# Substitutions in a minibinder against a Hydra SWIM domain protein

The target is zinc finger SWIM domain-containing protein 7-like, from Hydra vulgaris.

Target sequence: MEELLIISKEILMQLKSYEDEKNNSSDKVISDEFLSVLNCVFPTLLEGALDLIDSSSVTRIECPKGRSIYKVNGSMGTVYTVMGSSLYCTCPTFYYSCVKKRSHTICKHLLAVYLAHATATLKHTTLSNKDYALTLLDN

Starting minibinder: DEALEELRERFVQELAERGLLRQVDDPEATFDFLVDELVPDGSPEAMEAAMRRFLAAERERLARRRQ

Computed backbone of the complex, before any changes:
Amino acid sequence: MEELLIISKEILMQLKSYEDEKNNSSDKVISDEFLSVLNCVFPTLLEGALDLIDSSSVTRIECPKGRSIYKVNGSMGTVYTVMGSSLYCTCPTFYYSCVKKRSHTICKHLLAVYLAHATATLKHTTLSNKDYALTLLDN
Amino acid sequence: DEALEELRERFVQELAERGLLRQVDDPEATFDFLVDELVPDGSPEAMEAAMRRFLAAERERLARRRQ
Repeated sequence: MEELLIISKEILMQLKSYEDEKNNSSDKVISDEFLSVLNCVFPTLLEGALDLIDSSSVTRIECPKGRSIYKVNGSMGTVYTVMGSSLYCTCPTFYYSCVKKRSHTICKHLLAVYLAHATATLKHTTLSNKDYALTLLDN
Repeated sequence: DEALEELRERFVQELAERGLLRQVDDPEATFDFLVDELVPDGSPEAMEAAMRRFLAAERERLARRRQ
């Protein structure tokens, strides 16, 4: 499991680098080769994560002090919170599969956050520092 | 100051004791951010109140993971 977590983090960081590239439009499209790697490292997650991207379900909430958090819309109006740097999601699959059973390293919502960065499909909301802090105190 | 450092240490300890530590990114920085933005006068009572509200919110978020 620890080796898979190290590999998972490496692959996710490669996805994040797509956002930072000064590439032509073809380089912003994730290559078929890299998609195959994602399927290998994260079996069963990619289709669901791409569905979330296609429905514009991922929002980054950020503040001027550089803090950010992600909200991912699930089914039936459920909203999950994702923290990319700590590889954490509030969804039940993350709790049971990643924390309790440790059979997976991430959930589809975590993968969707990284895919949204790589494909530039991330929605953005900027809050003042105070408003951002207040959201940390609310559910 | 020593009161701030003691409260920061207690914040991290309480997160760990409640099994909430993993769901909080950089807990010491989070505590400092909450204090800086919500307790500008440095009142120890207000710092503790903000800490308790944050802990309660994280417990609620954890409980929702069962859905």

All structures and binding changes described here are computed predictions, and none has been measured.

## Isoleucine in place of Ala50

The first variant puts isoleucine in place of Ala50, in the binder's third helix, where the alanine only grazes the target's Leu137.

Predicted affinity is higher, and this variant becomes the current lead. Ile50 rests against Leu137, probably because the larger hydrophobic side chain spans a gap that a methyl group leaves open. Elsewhere, the binder's Asp25 gains hydrogen bonds to the backbone of target Gly84 and Ser85, so the benefit may not be entirely local.

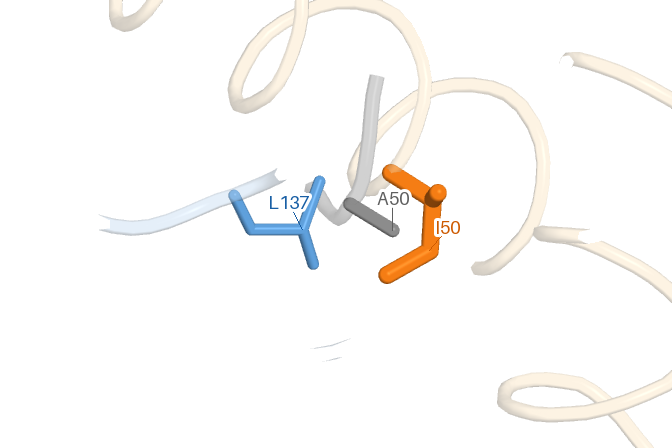
Isoleucine in place of Ala50 beside target Leu137, with the old side chain in gray, the new one in orange and target residues in blue. The close-ups each come from a single predicted structure, whose polar contacts are dashed; only those that persist from model to model count as bonds in the text.

## Tyrosine in place of Arg53

About a turn along the same helix, tyrosine goes in place of Arg53, which also lies against the target's Leu137.

The variant ranks far lower than the current lead, and its placement on the target is too uncertain to read contacts from. Arginine can lay its flexible stem along a leucine while keeping its charge in water, something a rigid ring may be unable to imitate. The charge could matter too, since Arg53 pairs with target Asp138 in the starting design. Arg53 stays.

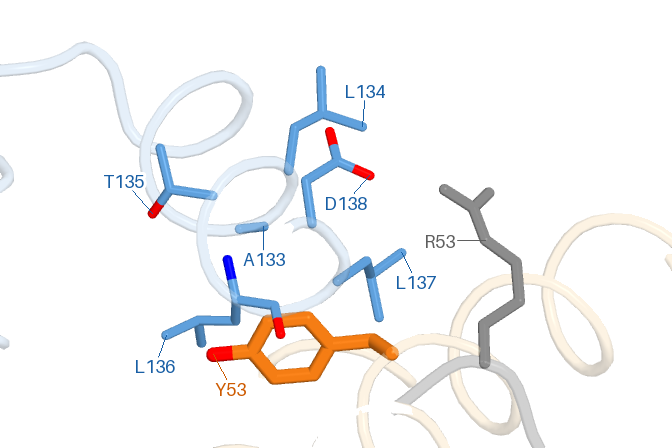
Tyrosine in place of Arg53, overlaid on the earlier design's pose, with target residues Ala133 through Asp138.

## Phenylalanine in place of Ala29

Ala29, in the binder's second helix, makes only glancing contact with the target's Arg67. This variant has phenylalanine there.

The substitution is predicted to be deleterious and is dropped. The ring does settle against Arg67, and the binder's Arg22, Arg64 and Arg65 pick up hydrogen bonds. However, binder Asp25 loses hydrogen bonds to target Gly84 and Ser85. Making room for the ring may shift the nearby binder loop, costing more than the new contacts return.

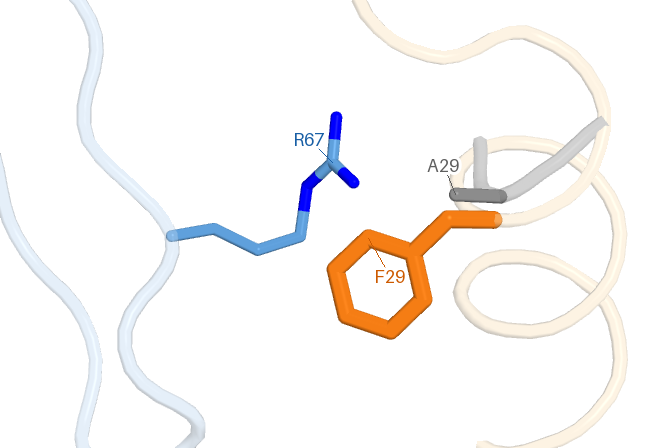
Phenylalanine in place of Ala29, beside target Arg67.

## Tyrosine in place of Phe33

Here the second helix carries tyrosine in place of Phe33. The phenylalanine sits among the target's Cys63, Lys65 and Arg67 on one side and its helical residues Asn129, Tyr132, Ala133 and Leu136 on the other.

Predicted affinity is much lower, with no reliable bound arrangement, so Phe33 is retained. Tyrosine adds only a hydroxyl. In such an enclosed site, that group may lack either room or a hydrogen-bonding partner to replace the water it gives up.

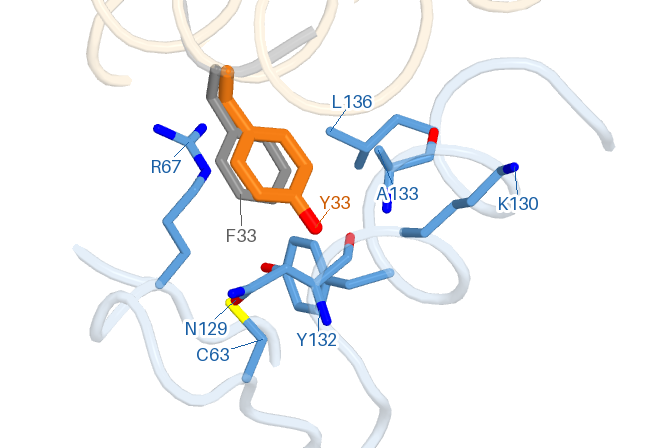
Tyrosine in place of Phe33, overlaid on the earlier design's pose, among target residues including Cys63, Arg67, Tyr132, Ala133 and Leu136.

## Isoleucine in place of Leu62

Leu62, in the binder's third helix, brushes the target's Tyr88 and Tyr95. The substitution is to its isomer, isoleucine.

This is expected to hurt, and the current lead is unchanged. Ile62 holds no consistent contact with the target. Binder Arg22 gains a backbone hydrogen bond to target Ser86 but leaves Tyr88, and binder Asp25 loses its bonds to the backbone of target Gly84 and Ser85. Isoleucine branches closer to the main chain than leucine, which may alter how this helix sits against the rest of the binder.

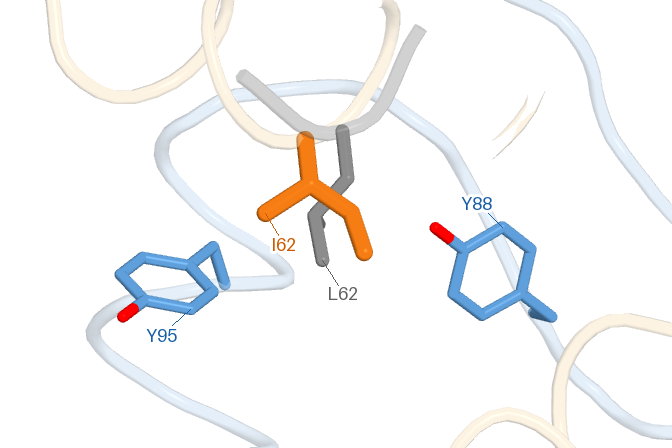
Isoleucine in place of Leu62, near target Tyr88 and Tyr95.

## Histidine in place of Leu34

This variant has histidine in place of Leu34, a second-helix residue that nestles against the target's Ala133, Leu136 and Leu137.

It ranks far lower, and the prediction settles on no dependable complex. Those target side chains are all nonpolar, so they offer histidine's ring nitrogens no partners. Burying a polar group on this hydrophobic patch is the likely cost, and Leu34 is kept.

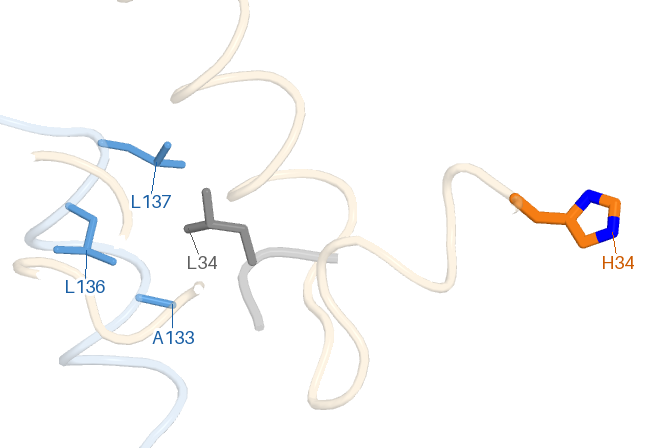
Histidine in place of Leu34, overlaid on the earlier design's pose, with target Ala133, Leu136 and Leu137.

## Lysine in place of Phe33

Lysine now goes in place of Phe33, the binder ring held between the target's Cys63, Lys65 and Arg67 and the helix bearing Tyr132 and Leu136.

The substitution is predicted to be strongly deleterious, leaving the binding mode unresolved, and it is discarded. Lysine removes the broad aromatic surface and brings a positive charge near target Lys65 and Arg67. Taken with the tyrosine result, this suggests a site that favors a snug, entirely nonpolar ring.

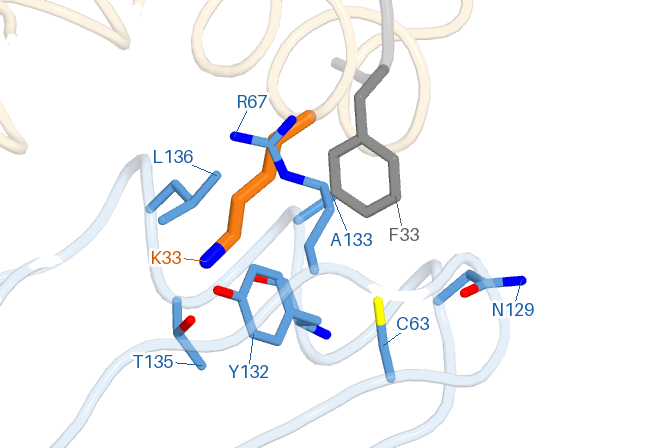
Lysine in place of Phe33, overlaid on the earlier design's pose, among target residues including Cys63, Arg67, Tyr132 and Leu136.

## Valine in place of Thr30

Thr30, in the binder's second helix, hydrogen-bonds to the target's Arg67. Valine in its place has nearly the same shape, with a methyl where the hydroxyl was.

Predicted affinity is lower, so Thr30 remains. Val30 only skims target Arg67 and Leu136, while binder Asp25 loses its contact with target Met83 and its bonds to the backbone of Gly84 and Ser85. Because size hardly changes, the missing hydroxyl is the most plausible cause.

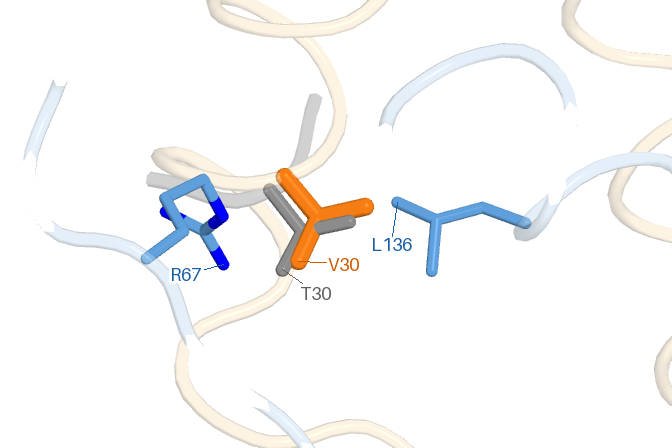
Valine in place of Thr30, with target Arg67 and Leu136.

## Serine in place of Arg22

In the loop before the binder's second helix, serine is put in place of Arg22, which leans on the target's Tyr88.

The variant ranks far below the current lead and cannot be positioned on the target with any certainty. Serine is probably too short to cover the tyrosine ring, and it lacks the flat, charged tip that suits arginine to aromatic partners. It is not carried forward.

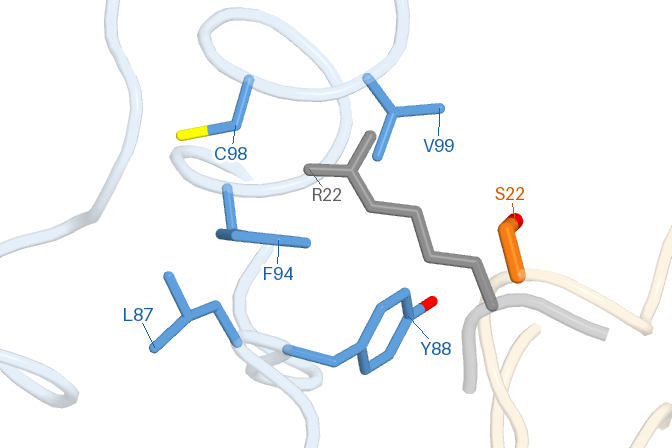
Serine in place of Arg22, overlaid on the earlier design's pose, with target Leu87, Tyr88, Phe94, Cys98 and Val99.

## Tyrosine in place of Arg22

The same loop position now receives tyrosine in place of Arg22, again changing the side chain that meets the target's Tyr88.

This substitution is expected to hurt, though less than serine, and Arg22 stays. Tyr22 keeps the Tyr88 contact and also reaches target Phe94 and Val99. Meanwhile binder Asp25 loses its bond to the target's Gly84 backbone, and binder Ile50 parts from target Leu137. Bulk seems to preserve part of arginine's role, but the stiff ring may tilt the binder away from other contacts.

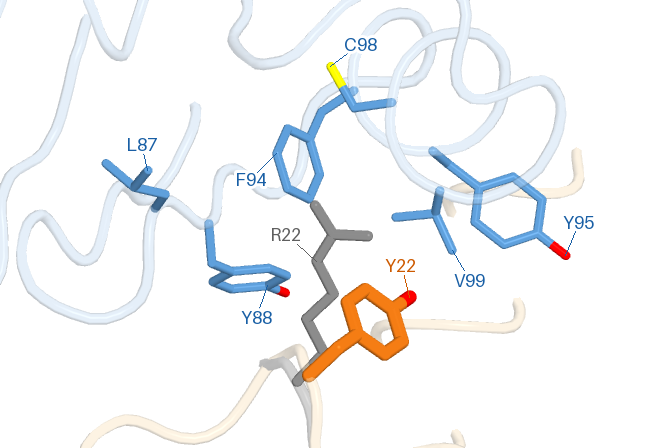
Tyrosine in place of Arg22, among target residues including Tyr88, Phe94 and Val99.

## Serine in place of Arg61

Arg61, in the binder's third helix, hydrogen-bonds to the backbone of the target's Thr135, Leu136 and Asp138. This variant shortens it to serine.

The change is predicted to be neutral, and the current lead keeps Arg61. Ser61 has just faint contact with target Thr90 and Asn139, and the binder's Glu60 and Arg64 no longer touch Asn139. The contacts do not explain why so little changes. Possibly these bonds, near the end of the target chain, are worth little more than bonds to water.

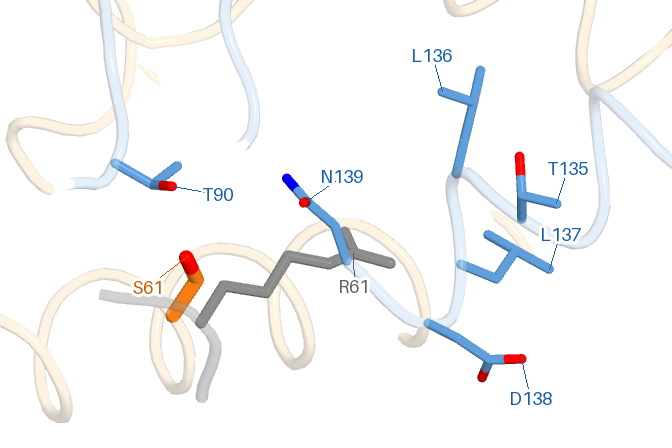
Serine in place of Arg61, with target Thr90 and Thr135 through Asn139.

## Glycine in place of Asp25

This variant places glycine at the binder's loop residue Asp25. The aspartate lies along the target's Met83, Gly84 and Ser85, hydrogen-bonding to the backbone from Gly84 to Ser86 and to both serine side chains.

Predicted affinity is lower, and Asp25 is retained. Gly25 has no lasting contact with the target, and a new contact between binder Arg61 and target Asn139 does not compensate. A carboxylate suits a loop that presents backbone amides and hydroxyls. Glycine likely forfeits that fit while also making the binder loop floppier.

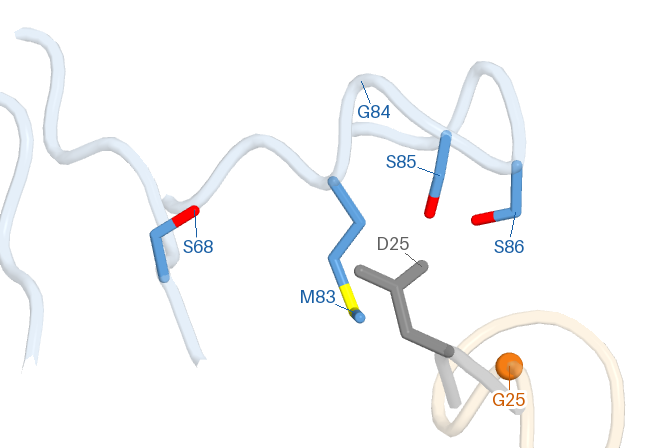
Glycine in place of Asp25, with target Ser68 and Met83 through Ser86.

## Methionine in place of Arg66

Near the end of the binder's third helix, methionine goes in place of Arg66, which both rests on and hydrogen-bonds to the target's Tyr95.

The variant ranks about level with the current lead and is not adopted. Met66 still lies against Tyr95, without the hydrogen bond, and binder Arg65 gains a bond to the backbone of target Thr90. Either a long side chain is enough here, or the lost and gained bonds roughly cancel.

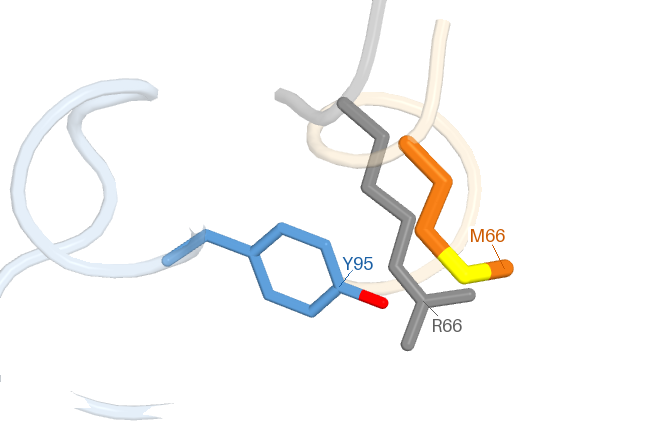
Methionine in place of Arg66, beside target Tyr95.

## Glutamine in place of Arg65

The neighboring substitution is glutamine in place of Arg65, which in the current lead sits against the target's Thr90.

Predicted affinity is much higher, making this variant the current lead, with Ile50 carried along. Gln65 fits against target Tyr88, Thr90 and Tyr95, and hydrogen-bonds to Tyr88 and the backbone of Cys89 and Cys91. Its amide can both donate and accept hydrogen bonds, whereas arginine's side chain only donates. That versatility and the shorter reach probably match this stretch of exposed backbone.

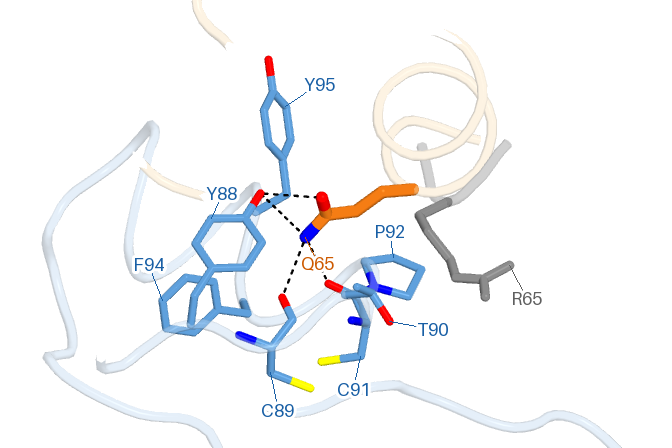
Glutamine in place of Arg65, among target residues including Tyr88, Cys89, Thr90, Cys91 and Tyr95.

## Leucine in place of Gln65

Leucine in place of Gln65 puts a hydrocarbon of similar size where the binder's amide bonds to the target's Tyr88, Cys89 and Cys91.

The substitution is predicted to be deleterious, so Gln65 stays. Leu65 still touches target Tyr88, Thr90 and Tyr95, but its side chain cannot form hydrogen bonds. Binder Leu34 also loses contact with target Leu137, and binder Arg66 loses its bond to Tyr95. Filling the space is apparently only part of what glutamine contributes.

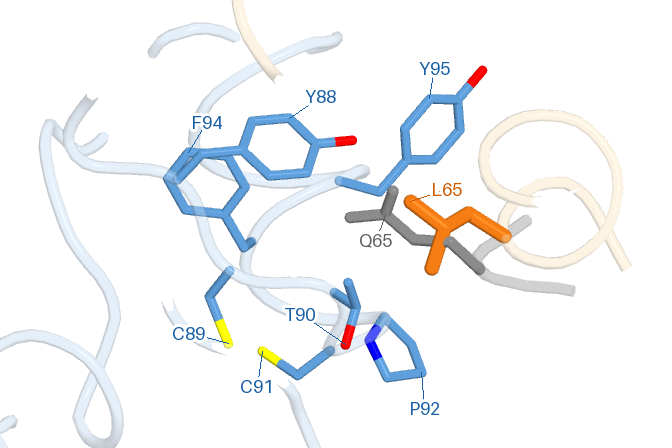
Leucine in place of Gln65, among target residues including Tyr88, Cys89, Thr90, Cys91 and Tyr95.

## Methionine in place of Glu37

Glu37, in the binder's second helix, forms a salt bridge with the target's Lys65 and lies against Asn129 and Ala133. This variant has methionine there.

It is expected to hurt badly, yields no trustworthy complex, and is dropped. Methionine has comparable length but no charge, so the likeliest cause is the loss of the partner for target Lys65, right beside the site that holds binder Phe33.

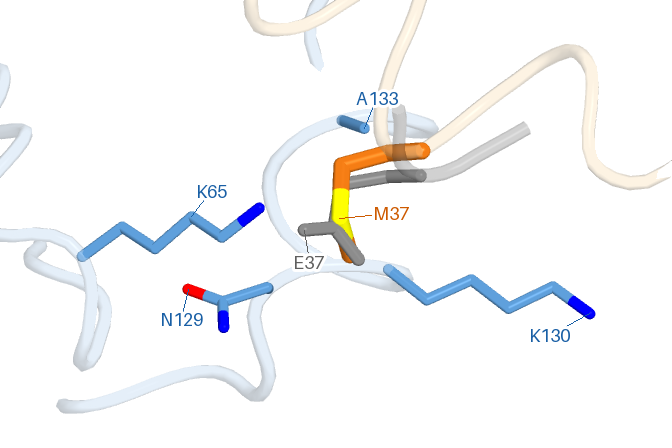
Methionine in place of Glu37, overlaid on the earlier design's pose, with target Lys65, Asn129, Lys130 and Ala133.

## The final design and what the target favors

The best design overall has isoleucine in place of Ala50 and glutamine in place of Arg65. It ranks far higher than the starting minibinder, and its interface is predicted with confidence.

Final sequence: DEALEELRERFVQELAERGLLRQVDDPEATFDFLVDELVPDGSPEAMEAIMRRFLAAERERLARQRQ

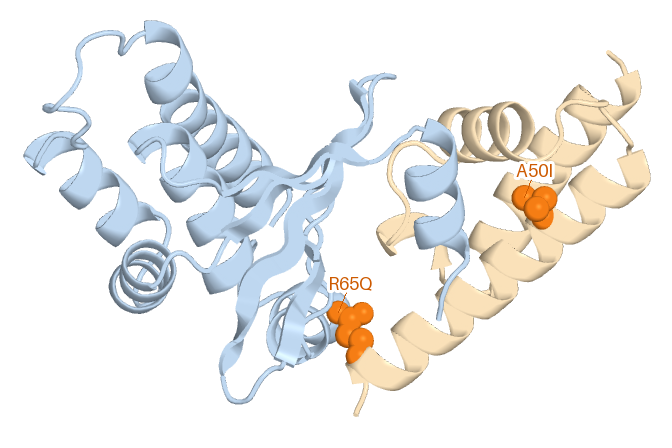
The whole final complex, with the target in pale blue, the binder in pale orange and the changed side chains, Ile50 and Gln65, as orange spheres.

The predictions favor nonpolar cover for the target helix bearing Ala133, Leu136 and Leu137. The binder supplies phenylalanine at 33, leucine at 34, isoleucine at 50 and the stem of Arg53, supported by the untested Leu38 and Phe54. Alongside, they favor an acidic residue at binder position 37 for target Lys65 and a hydroxyl at 30 for target Arg67.

Along the target segment from Met83 to Tyr95, the predictions favor well-placed polar groups: binder Asp25 for the Gly84 to Ser86 loop, Arg22 against Tyr88, and especially Gln65 for the backbone of Cys89 and Cys91. Binder positions 61 and 66 appear more tolerant, though each was tested with just one alternative.

The changes to avoid, by these predictions, are polar groups at binder positions 33 and 34, aromatic rings at 22, 29 and 53, short side chains at 22 and 25, and isoleucine at 62. Nonpolar replacements at 30, 37 and 65 are also disfavored, as each gives up a hydrogen bond or charge pair that similar bulk does not appear to replace.